# A nanobody against a Bacillota cation transporter

How does a protein grip a surface that mixes charge with grease? Our site, on a cation transporter from Bacillota, posed that problem. Glutamates, an aspartate and lysines lay among nonpolar side chains on two helices and a loop, and any charge a binder covered would need compensation for its lost water.

The target sequence, possibly a single domain, was: MIKKFRLEGLDCANCASKIENAIRKVEIIDSVTVDFMAAKLVIEAEESEIEEAIEISKGIIKKLEPEIVVKKR

The starting nanobody was: EVQLQASGGGLVQPGGSLRLSCAASGITSGIQHMSWYRQAPGKQREVVATILTEDFLYYQDSVEGRFTISRDMAKNTVYLQMNSLKPEDTAVYFCNAAIRRGGIERYWGQGTQVTVSS

A model of the two together, with the target as the first chain:
């Protein structure tokens, strides 16, 4: 299952890479992309895992870049 | 077979502390994704804290700053230090491991009761 979000406040490519690398380490996440230019987060996980994967990913973003707001699409 | 044993629950007064332990057995390699969940009466089970690969940590907003998750990789054991306990923390606490074996396999420990009451 694939879910897409907009990252409002994402303002540097290094910040995007930091977020992507941290989220990629989440075992229940099959794949993740943080596109700096599009300010987009894309998460793939199993249907039974996707809600928790999103919750953990939002927590990681809040820790690393607290000014970013995660919006659904 | 992977087995999880959770322990350390009990009855404490508001403001008190408890330390939960969750020991994993039946696997020779360390488990990278381990979580504590809780379920209060009449509510759905919710994730409280997760410890990830390379010790990245997640906390539910309501416990951040009060609870600390940690791991002993040599013992495959995860701990939850619960400080400044509140009545709303009253629940059965469960540990869980998520293991990738083609897909995600989840293993649950038996619950341990935490009761915060004066």
């Amino acid at each position: 299952m694939i879910k897409k979000f907009r990252l409002e406040g994402l303002d540097c490519a290094n910040c995007a890479s930091k977020i992507e690398n941290a989220i990629r380490k989440v075992e229940i996440i099959d794949s993740v992309t943080v596109d700096f230019m599009a300010a987009k987060l894309v998460i793939e996980a199993e249907e039974s895992e996707i809600e928790e994967a999103i919750e953990i990913s939002k927590g990681i973003i809040k820790k690393l870049e607290p000014e970013i707001v995660v919006k659904k699409r | 077979e992977v087995q999880l044993q959770a322990s350390g629950g009990g009855l404490v007064q508001p403001g008190g502390s408890l330390r939960l332990s969750c020991a994993a057995s039946g696997i020779t390699s360390g488990i990278q994704h381990m979580s504590w969940y809780r379920q209060a009466p009449g509510k759905q089970r919710e994730v409280v804290a997760t410890i990830l690969t390379e010790d990245f940590l997640y906390y539910q907003d309501s416990v951040e700053g009060r609870f600390t998750i940690s791991r002993d990789m040599a013992k495959n054991t995860v701990y939850l230090q619960m400080n400044s306990l509140k009545p709303e923390d009253t629940a059965v606490y469960f540990c869980n491991a998520a293991i990738r074996r083609g897909g995600i396999e989840r293993y649950w420990g038996q619950g341990t009761q935490v009761t915060v009451s004066s």

Numbering ran sequentially along each chain, without an antibody scheme. Every structure and binding outcome here was computed, and none was measured. Each variant was built from, and compared with, the best design so far, the incumbent.

At the start, the binder's CDR1 and CDR3 met the target loop around Glu27 and Ile28, while CDR2 lay across the helices. The binder's Arg106 paired with target Glu49 and Glu52, and its framework reached Glu52 and Lys62.

## CDR3 and the acidic loop

We began with binder Arg100 to Pro, in CDR3. Of the two designs, the incumbent was by far the better predicted binder. Arginine had formed a salt bridge with target Asp30, packed against Glu27 and hydrogen-bonded to its backbone. Proline offered neither charge nor a hydrogen-bond donor, and the variant could not be placed reliably.

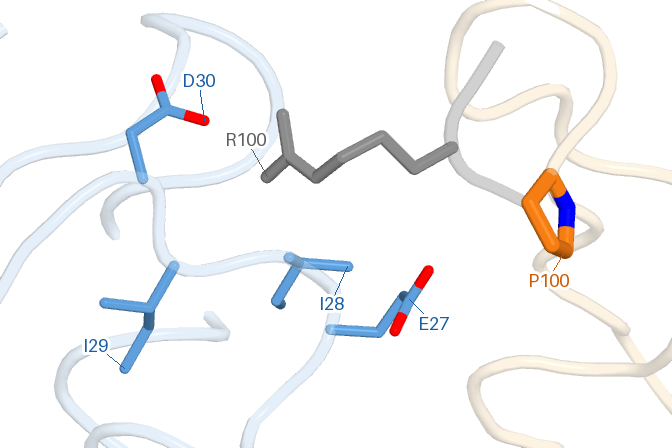
Binder Arg100 to Pro on the incumbent's pose near target Glu27 to Asp30, with the old side chain gray, the new one orange and target residues blue. Dashes in these pictures mark polar contacts in a single prediction; the text goes by what most predictions agree on, which may be fewer bonds.

Next we examined Arg100 to Gly with Gly103 to Arg, both in CDR3. Predicted binding was greatly diminished. The side chain that held target Asp30 was gone, the new arginine replaced a glycine that had only grazed Glu46, and no dependable complex emerged. Keeping the loop's net charge was evidently not enough, although the two effects could not be separated.

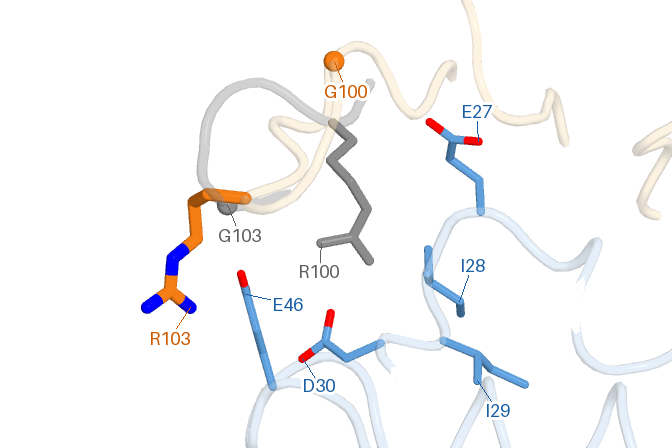
Binder Arg100 to Gly and Gly103 to Arg on the incumbent's pose, near target Glu27 to Asp30 and Glu46.

## The helical face

Under Phe56 to Leu, in the binder's CDR2, modelled binding was greatly improved. Phenylalanine had rested on target Lys25 alone, whereas leucine also reached Ala22 and Ile60. Binder His33 gained a hydrogen bond to the target's Glu27 backbone as well. The smaller, branched side chain probably settled between the helices better than a flat ring. This variant became the incumbent.

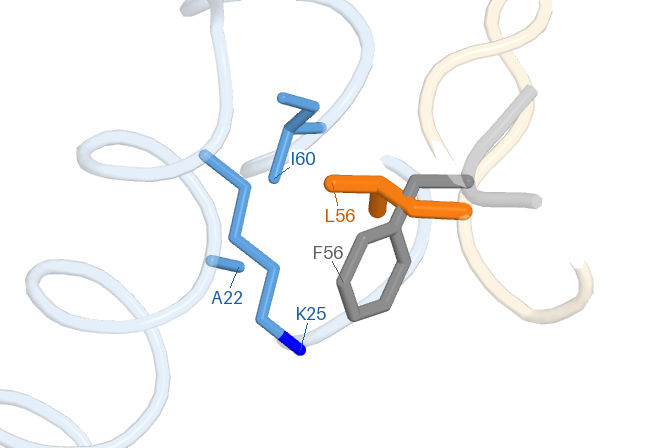
Binder Phe56 to Leu, with target Ala22, Lys25 and Ile60.

The prediction for Leu52 to Ile with Leu56 to Gly, both in CDR2, was weaker binding. Isoleucine kept the contact with target Val26 and added Lys25, but glycine gave up all of leucine's packing on Ala22, Lys25 and Ile60. That emptied patch was the likelier cause, though neither mutation was tested alone.

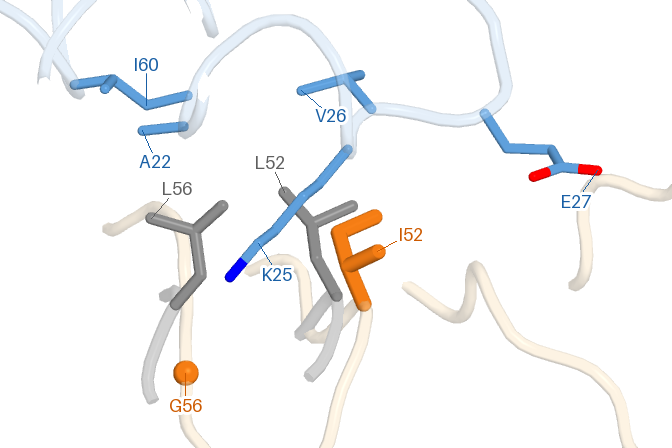
Binder Leu52 to Ile and Leu56 to Gly, with target Ala22, Lys25, Val26, Glu27 and Ile60.

Between the incumbent and the CDR2 variant Tyr58 to His, the predictions preferred the incumbent. Tyrosine had hydrogen-bonded to target Glu55 and lain across Glu55, Ile56 and Gly59. Histidine bonded to the Glu55 backbone and no longer covered Gly59. Binder Arg100 gained a backbone bond, but His33, Tyr37 and Leu56 each lost a contact, suggesting that the smaller ring seated the binder less well.

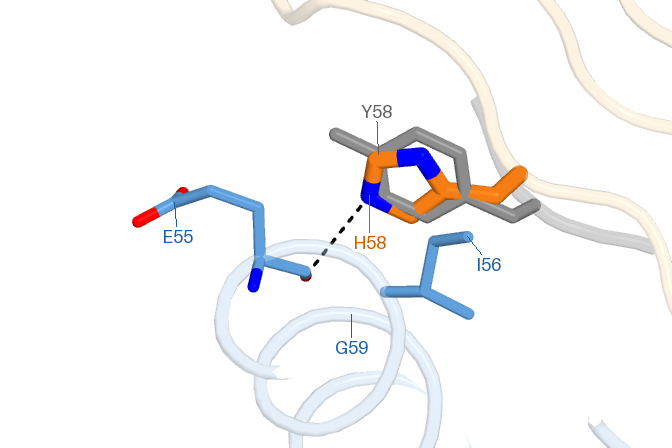
Binder Tyr58 to His, with target Glu55, Ile56 and Gly59.

We then examined Ser35 to Leu, in CDR1, and computed binding fell sharply. Both side chains merely brushed target Glu52. Binder Leu52 and Thr53 picked up contacts, while Leu56 left target Lys25. Nonpolar bulk beside a carboxylate may have been unwelcome, but the contacts did not explain so large a loss.

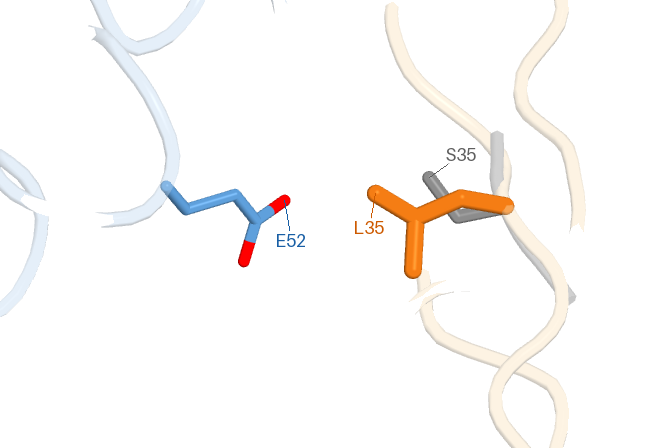
Binder Ser35 to Leu, with target Glu52.

## The loop and the neighbouring helix

Predicted binding under Arg100 to Lys was impaired. Lysine kept the salt bridge to target Asp30 and the packing on Glu27, and bonded to Glu27 through backbone. However, the incumbent's arginine had reached the backbones of both Glu27 and Ile29, and the Ile29 bond disappeared. A broad guanidinium group can serve several acceptors at once, which a single amine apparently could not match.

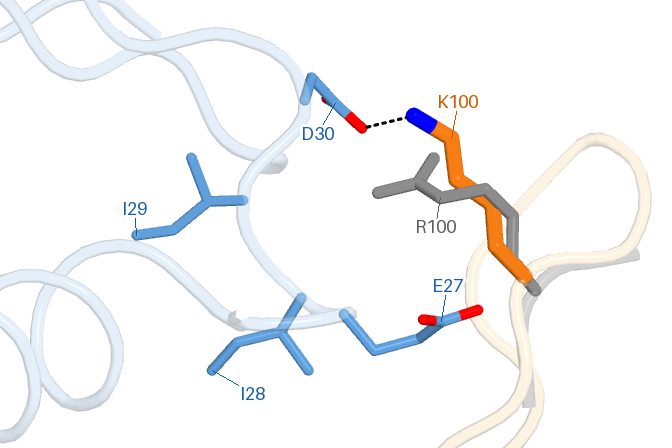
Binder Arg100 to Lys, with target Glu27, Ile28, Ile29 and Asp30.

His33 to Ser in CDR1, combined with Leu56 to Gln, was expected to weaken binding severely. Histidine had packed on target Glu27 and Ile28 and bonded to the Glu27 backbone, while leucine had covered Ala22, Lys25 and Ile60. One replacement was much shorter and the other polar, and no trustworthy arrangement was found. Either or both could have been responsible.

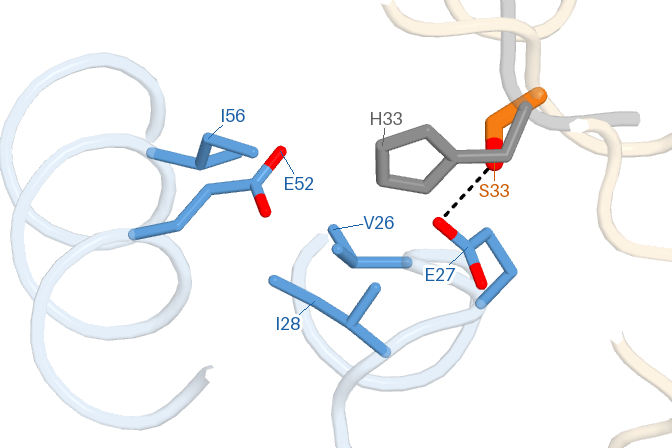
Binder His33 to Ser, with target Val26, Glu27, Ile28, Glu52 and Ile56.

Set against the Arg100 to Ile variant, the incumbent was much the better modelled binder. A hydrocarbon side chain could replace neither the salt bridge to target Asp30 nor the bonds to the loop backbone, and the binder's placement became uncertain. With the lysine result, this suggested that both charge and hydrogen-bonding reach mattered here.

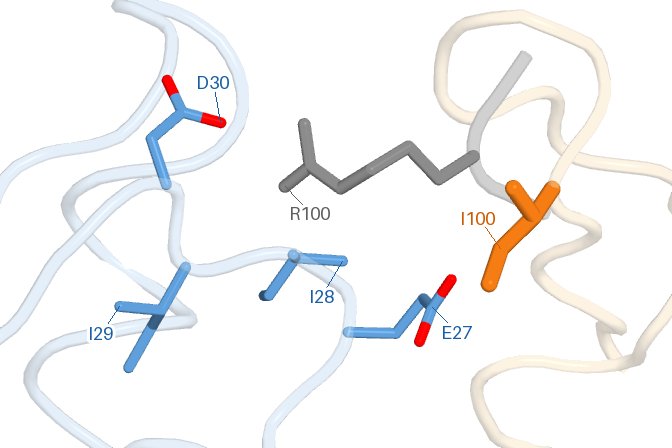
Binder Arg100 to Ile on the incumbent's pose, near target Glu27 to Asp30.

Next came Thr50 to Lys with Tyr58 to Lys, both in CDR2. Predicted binding dropped steeply. Threonine had been at the edge of contact with target Ile56, and tyrosine had spanned Glu55, Ile56 and Gly59. The variant had no well-defined position on the target. Two charges beside an isoleucine may have been costly, as may the loss of the ring.

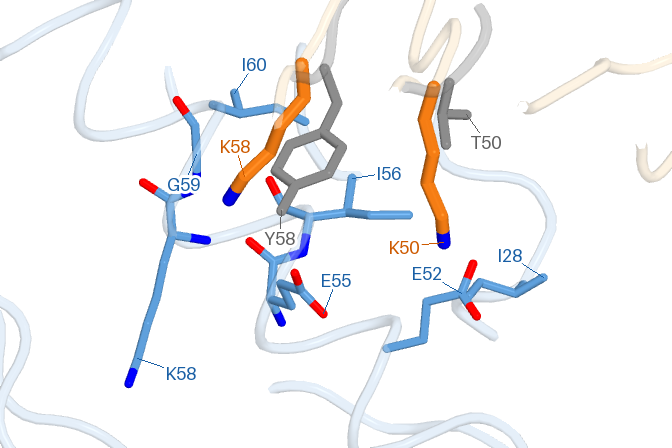
Binder Thr50 to Lys and Tyr58 to Lys on the incumbent's pose, near target Glu52, Glu55, Ile56 and Gly59.

Under Thr50 to Tyr, computed binding was badly impaired. The ring turned threonine's glancing contact with target Ile56 into real packing. Yet binder His33 lost its packing on target Ile28, Leu56 on Lys25, and Arg100 on Glu27. The added bulk seemed to prop the surfaces apart, buying one contact at the expense of others.

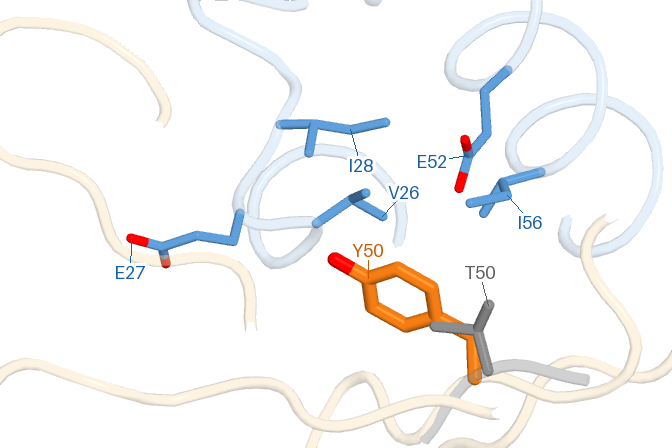
Binder Thr50 to Tyr, with target Val26, Glu27, Ile28, Glu52 and Ile56.

The forecast for Tyr58 to Arg was much weaker binding. Arginine might in principle have paired with target Glu55, but no convincing complex formed. Tyrosine's flat cover over Ile56 and Gly59 was presumably worth more than a complementary charge.

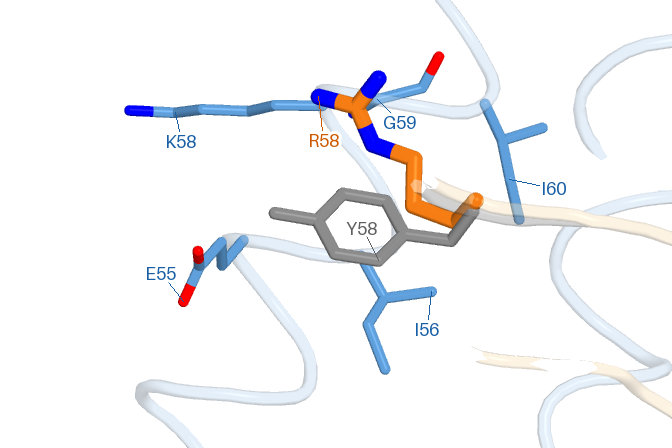
Binder Tyr58 to Arg on the incumbent's pose, near target Glu55, Ile56, Lys58, Gly59 and Ile60.

## Around the CDR3 and CDR2 contacts

Of the incumbent and the CDR3 variant Ile99 to Arg, the variant was the better predicted binder. Isoleucine had made no lasting contact, and arginine only skimmed target Glu27. Binder Thr53 gained packing on target Lys25, while Arg100 lost packing on Glu27 and Ile104 let go of Glu46. These shifts did not explain the gain, though longer-range attraction to the acidic surface might. The mutation was carried forward.

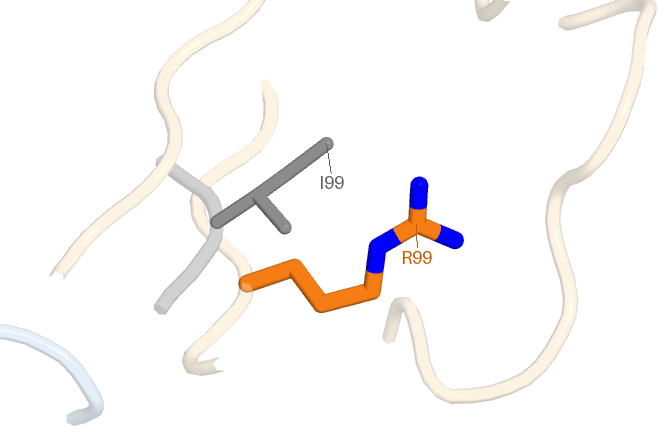
Binder Ile99 to Arg, with no target residue close enough to be drawn.

We examined Ile104 to Tyr, also in CDR3, and modelled binding was diminished. Isoleucine had packed on target Ile28. Tyrosine kept that contact and added packing and a hydrogen bond with Glu49, while binder Arg100 regained its packing on Glu27. The extra contacts did not account for the outcome, but perhaps the ring crowded Glu49, a salt-bridge partner of binder Arg106.

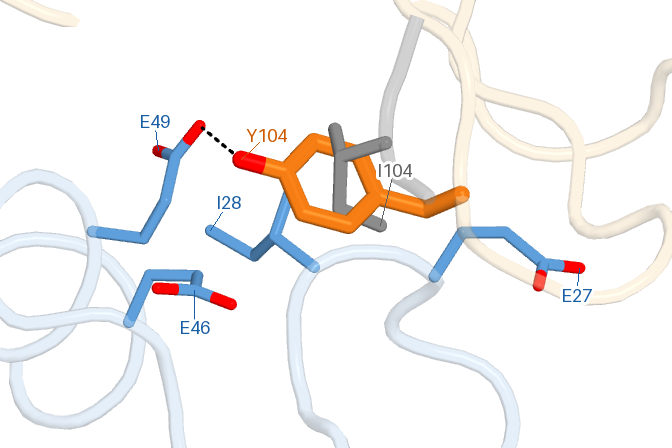
Binder Ile104 to Tyr, with target Glu27, Ile28, Glu46 and Glu49.

Under Gln32 to Lys in CDR1, together with Leu57 to Thr in CDR2, predicted binding was improved. Position 32 made no persistent contact before or after. Leucine had made none either, but threonine hydrogen-bonded to target Lys63. That bond could have helped, as could more positive charge facing an acidic target, so neither mutation earned sole credit. Both entered the incumbent.

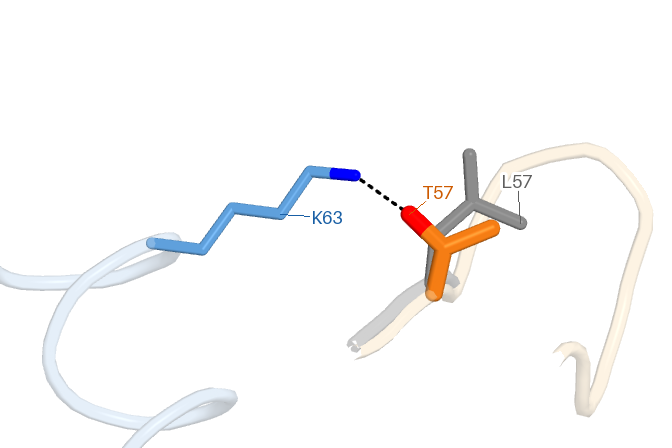
Binder Leu57 to Thr, with target Lys63.

Thr53 to Gln, in CDR2, was expected to leave binding about unchanged. Glutamine packed on target Lys25, which threonine had touched only lightly in this incumbent. Binder Glu54 gained a salt bridge to Lys25, and Arg100 and Ile104 added contacts, but Glu64 lost its bridge to target Lys62. The exchanges apparently balanced, and threonine stayed.

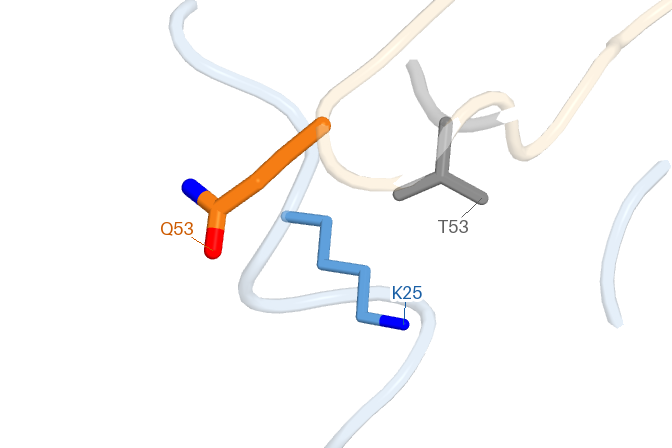
Binder Thr53 to Gln, with target Lys25.

Between the incumbent and Ile104 to Phe, the incumbent was the stronger computed binder. Phenylalanine extended the contact from target Ile28 to Glu27 and Glu49. Since both aromatic replacements fared worse, tyrosine's hydroxyl was unlikely to be the whole problem. A large ring may have shielded acidic groups from water without adequate compensation.

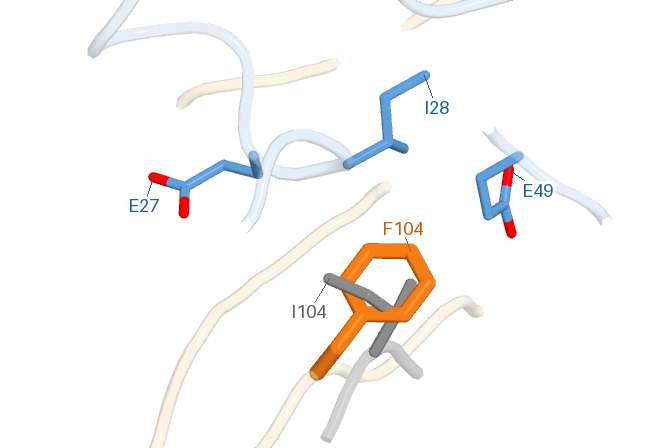
Binder Ile104 to Phe, with target Glu27, Ile28 and Glu49.

We examined Ala98 to Gln, in CDR3, and predicted binding was greatly reduced. Alanine had grazed target Glu27 and Ile28, and glutamine merely added Glu52 to those faint contacts. Binder Ile104 gained packing on target Glu27, but His33 lost Ile28, Leu56 lost Lys25, and Arg100 lost its bond to the Ile29 backbone. There was probably too little room for the longer side chain.

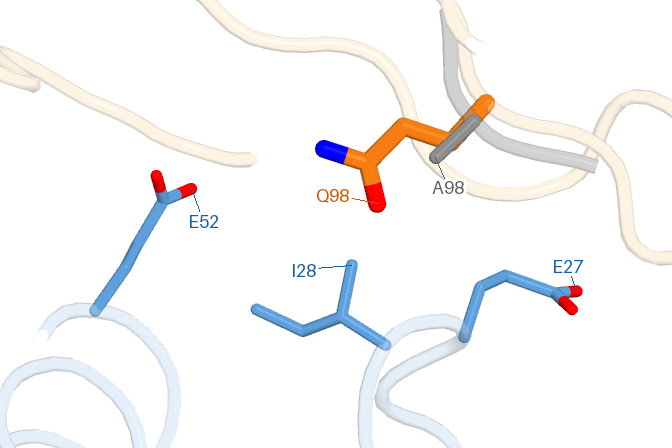
Binder Ala98 to Gln, with target Glu27, Ile28 and Glu52.

Modelled binding under Tyr58 to Gln was severely impaired. Glutamine kept only target Ile56, giving up Gly59 and both the packing and the hydrogen bond with Glu55. Binder Arg100 and Ile104 gained contacts, but His33, Tyr37 and Leu56 suffered the same losses as with histidine. That histidine had cost the least among the replacements suggested that a ring mattered here.

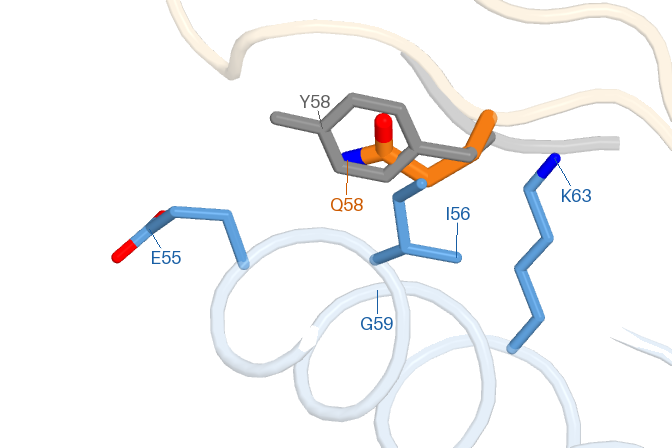
Binder Tyr58 to Gln, with target Glu55, Ile56, Gly59 and Lys63.

## The interface as a whole

The best design carried Gln32 to Lys, Phe56 to Leu, Leu57 to Thr and Ile99 to Arg. It had a confidently modelled interface and was predicted to bind far better than the starting nanobody.

Its sequence was: EVQLQASGGGLVQPGGSLRLSCAASGITSGIKHMSWYRQAPGKQREVVATILTEDLTYYQDSVEGRFTISRDMAKNTVYLQMNSLKPEDTAVYFCNAARRRGGIERYWGQGTQVTVSS

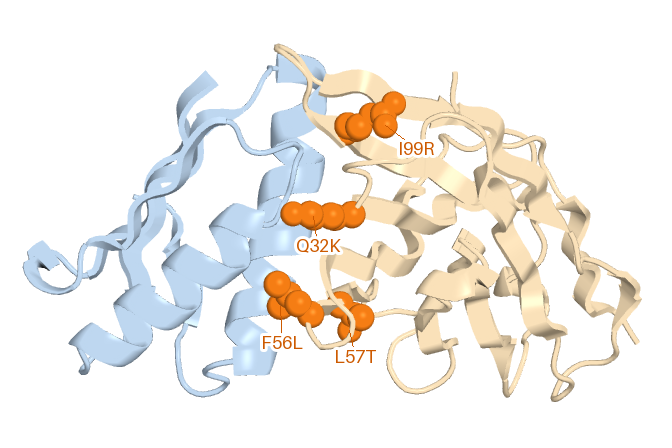
The final complex, with the target pale blue, the binder pale orange and the side chains that differ from the start as orange spheres.

So what did this target want? The predictions favored three binder side chains most clearly: arginine at 100 for target Asp30 and the loop backbone, leucine at 56 for the patch of Ala22, Lys25 and Ile60, and tyrosine at 58 across Glu55, Ile56 and Gly59. They also preferred isoleucine to an aromatic ring at binder position 104, against target Ile28.

Around these, the model retained binder His33 on the target loop, Leu52 on Val26, Tyr37 and Val47 on Glu52, Arg106 on Glu49 and Glu52, and Asp61 and Glu64 on Lys62, though none was tested alone. At the rim it favored arginine at binder position 99, and Lys32 and Thr57 as a pair.

The predictions argued against enlarging the small binder residues at 35, 50 and 98, and against trading the ring at 58 for a charge. Above all, they favored side chains that fitted their own patch while leaving the neighbouring contacts in place.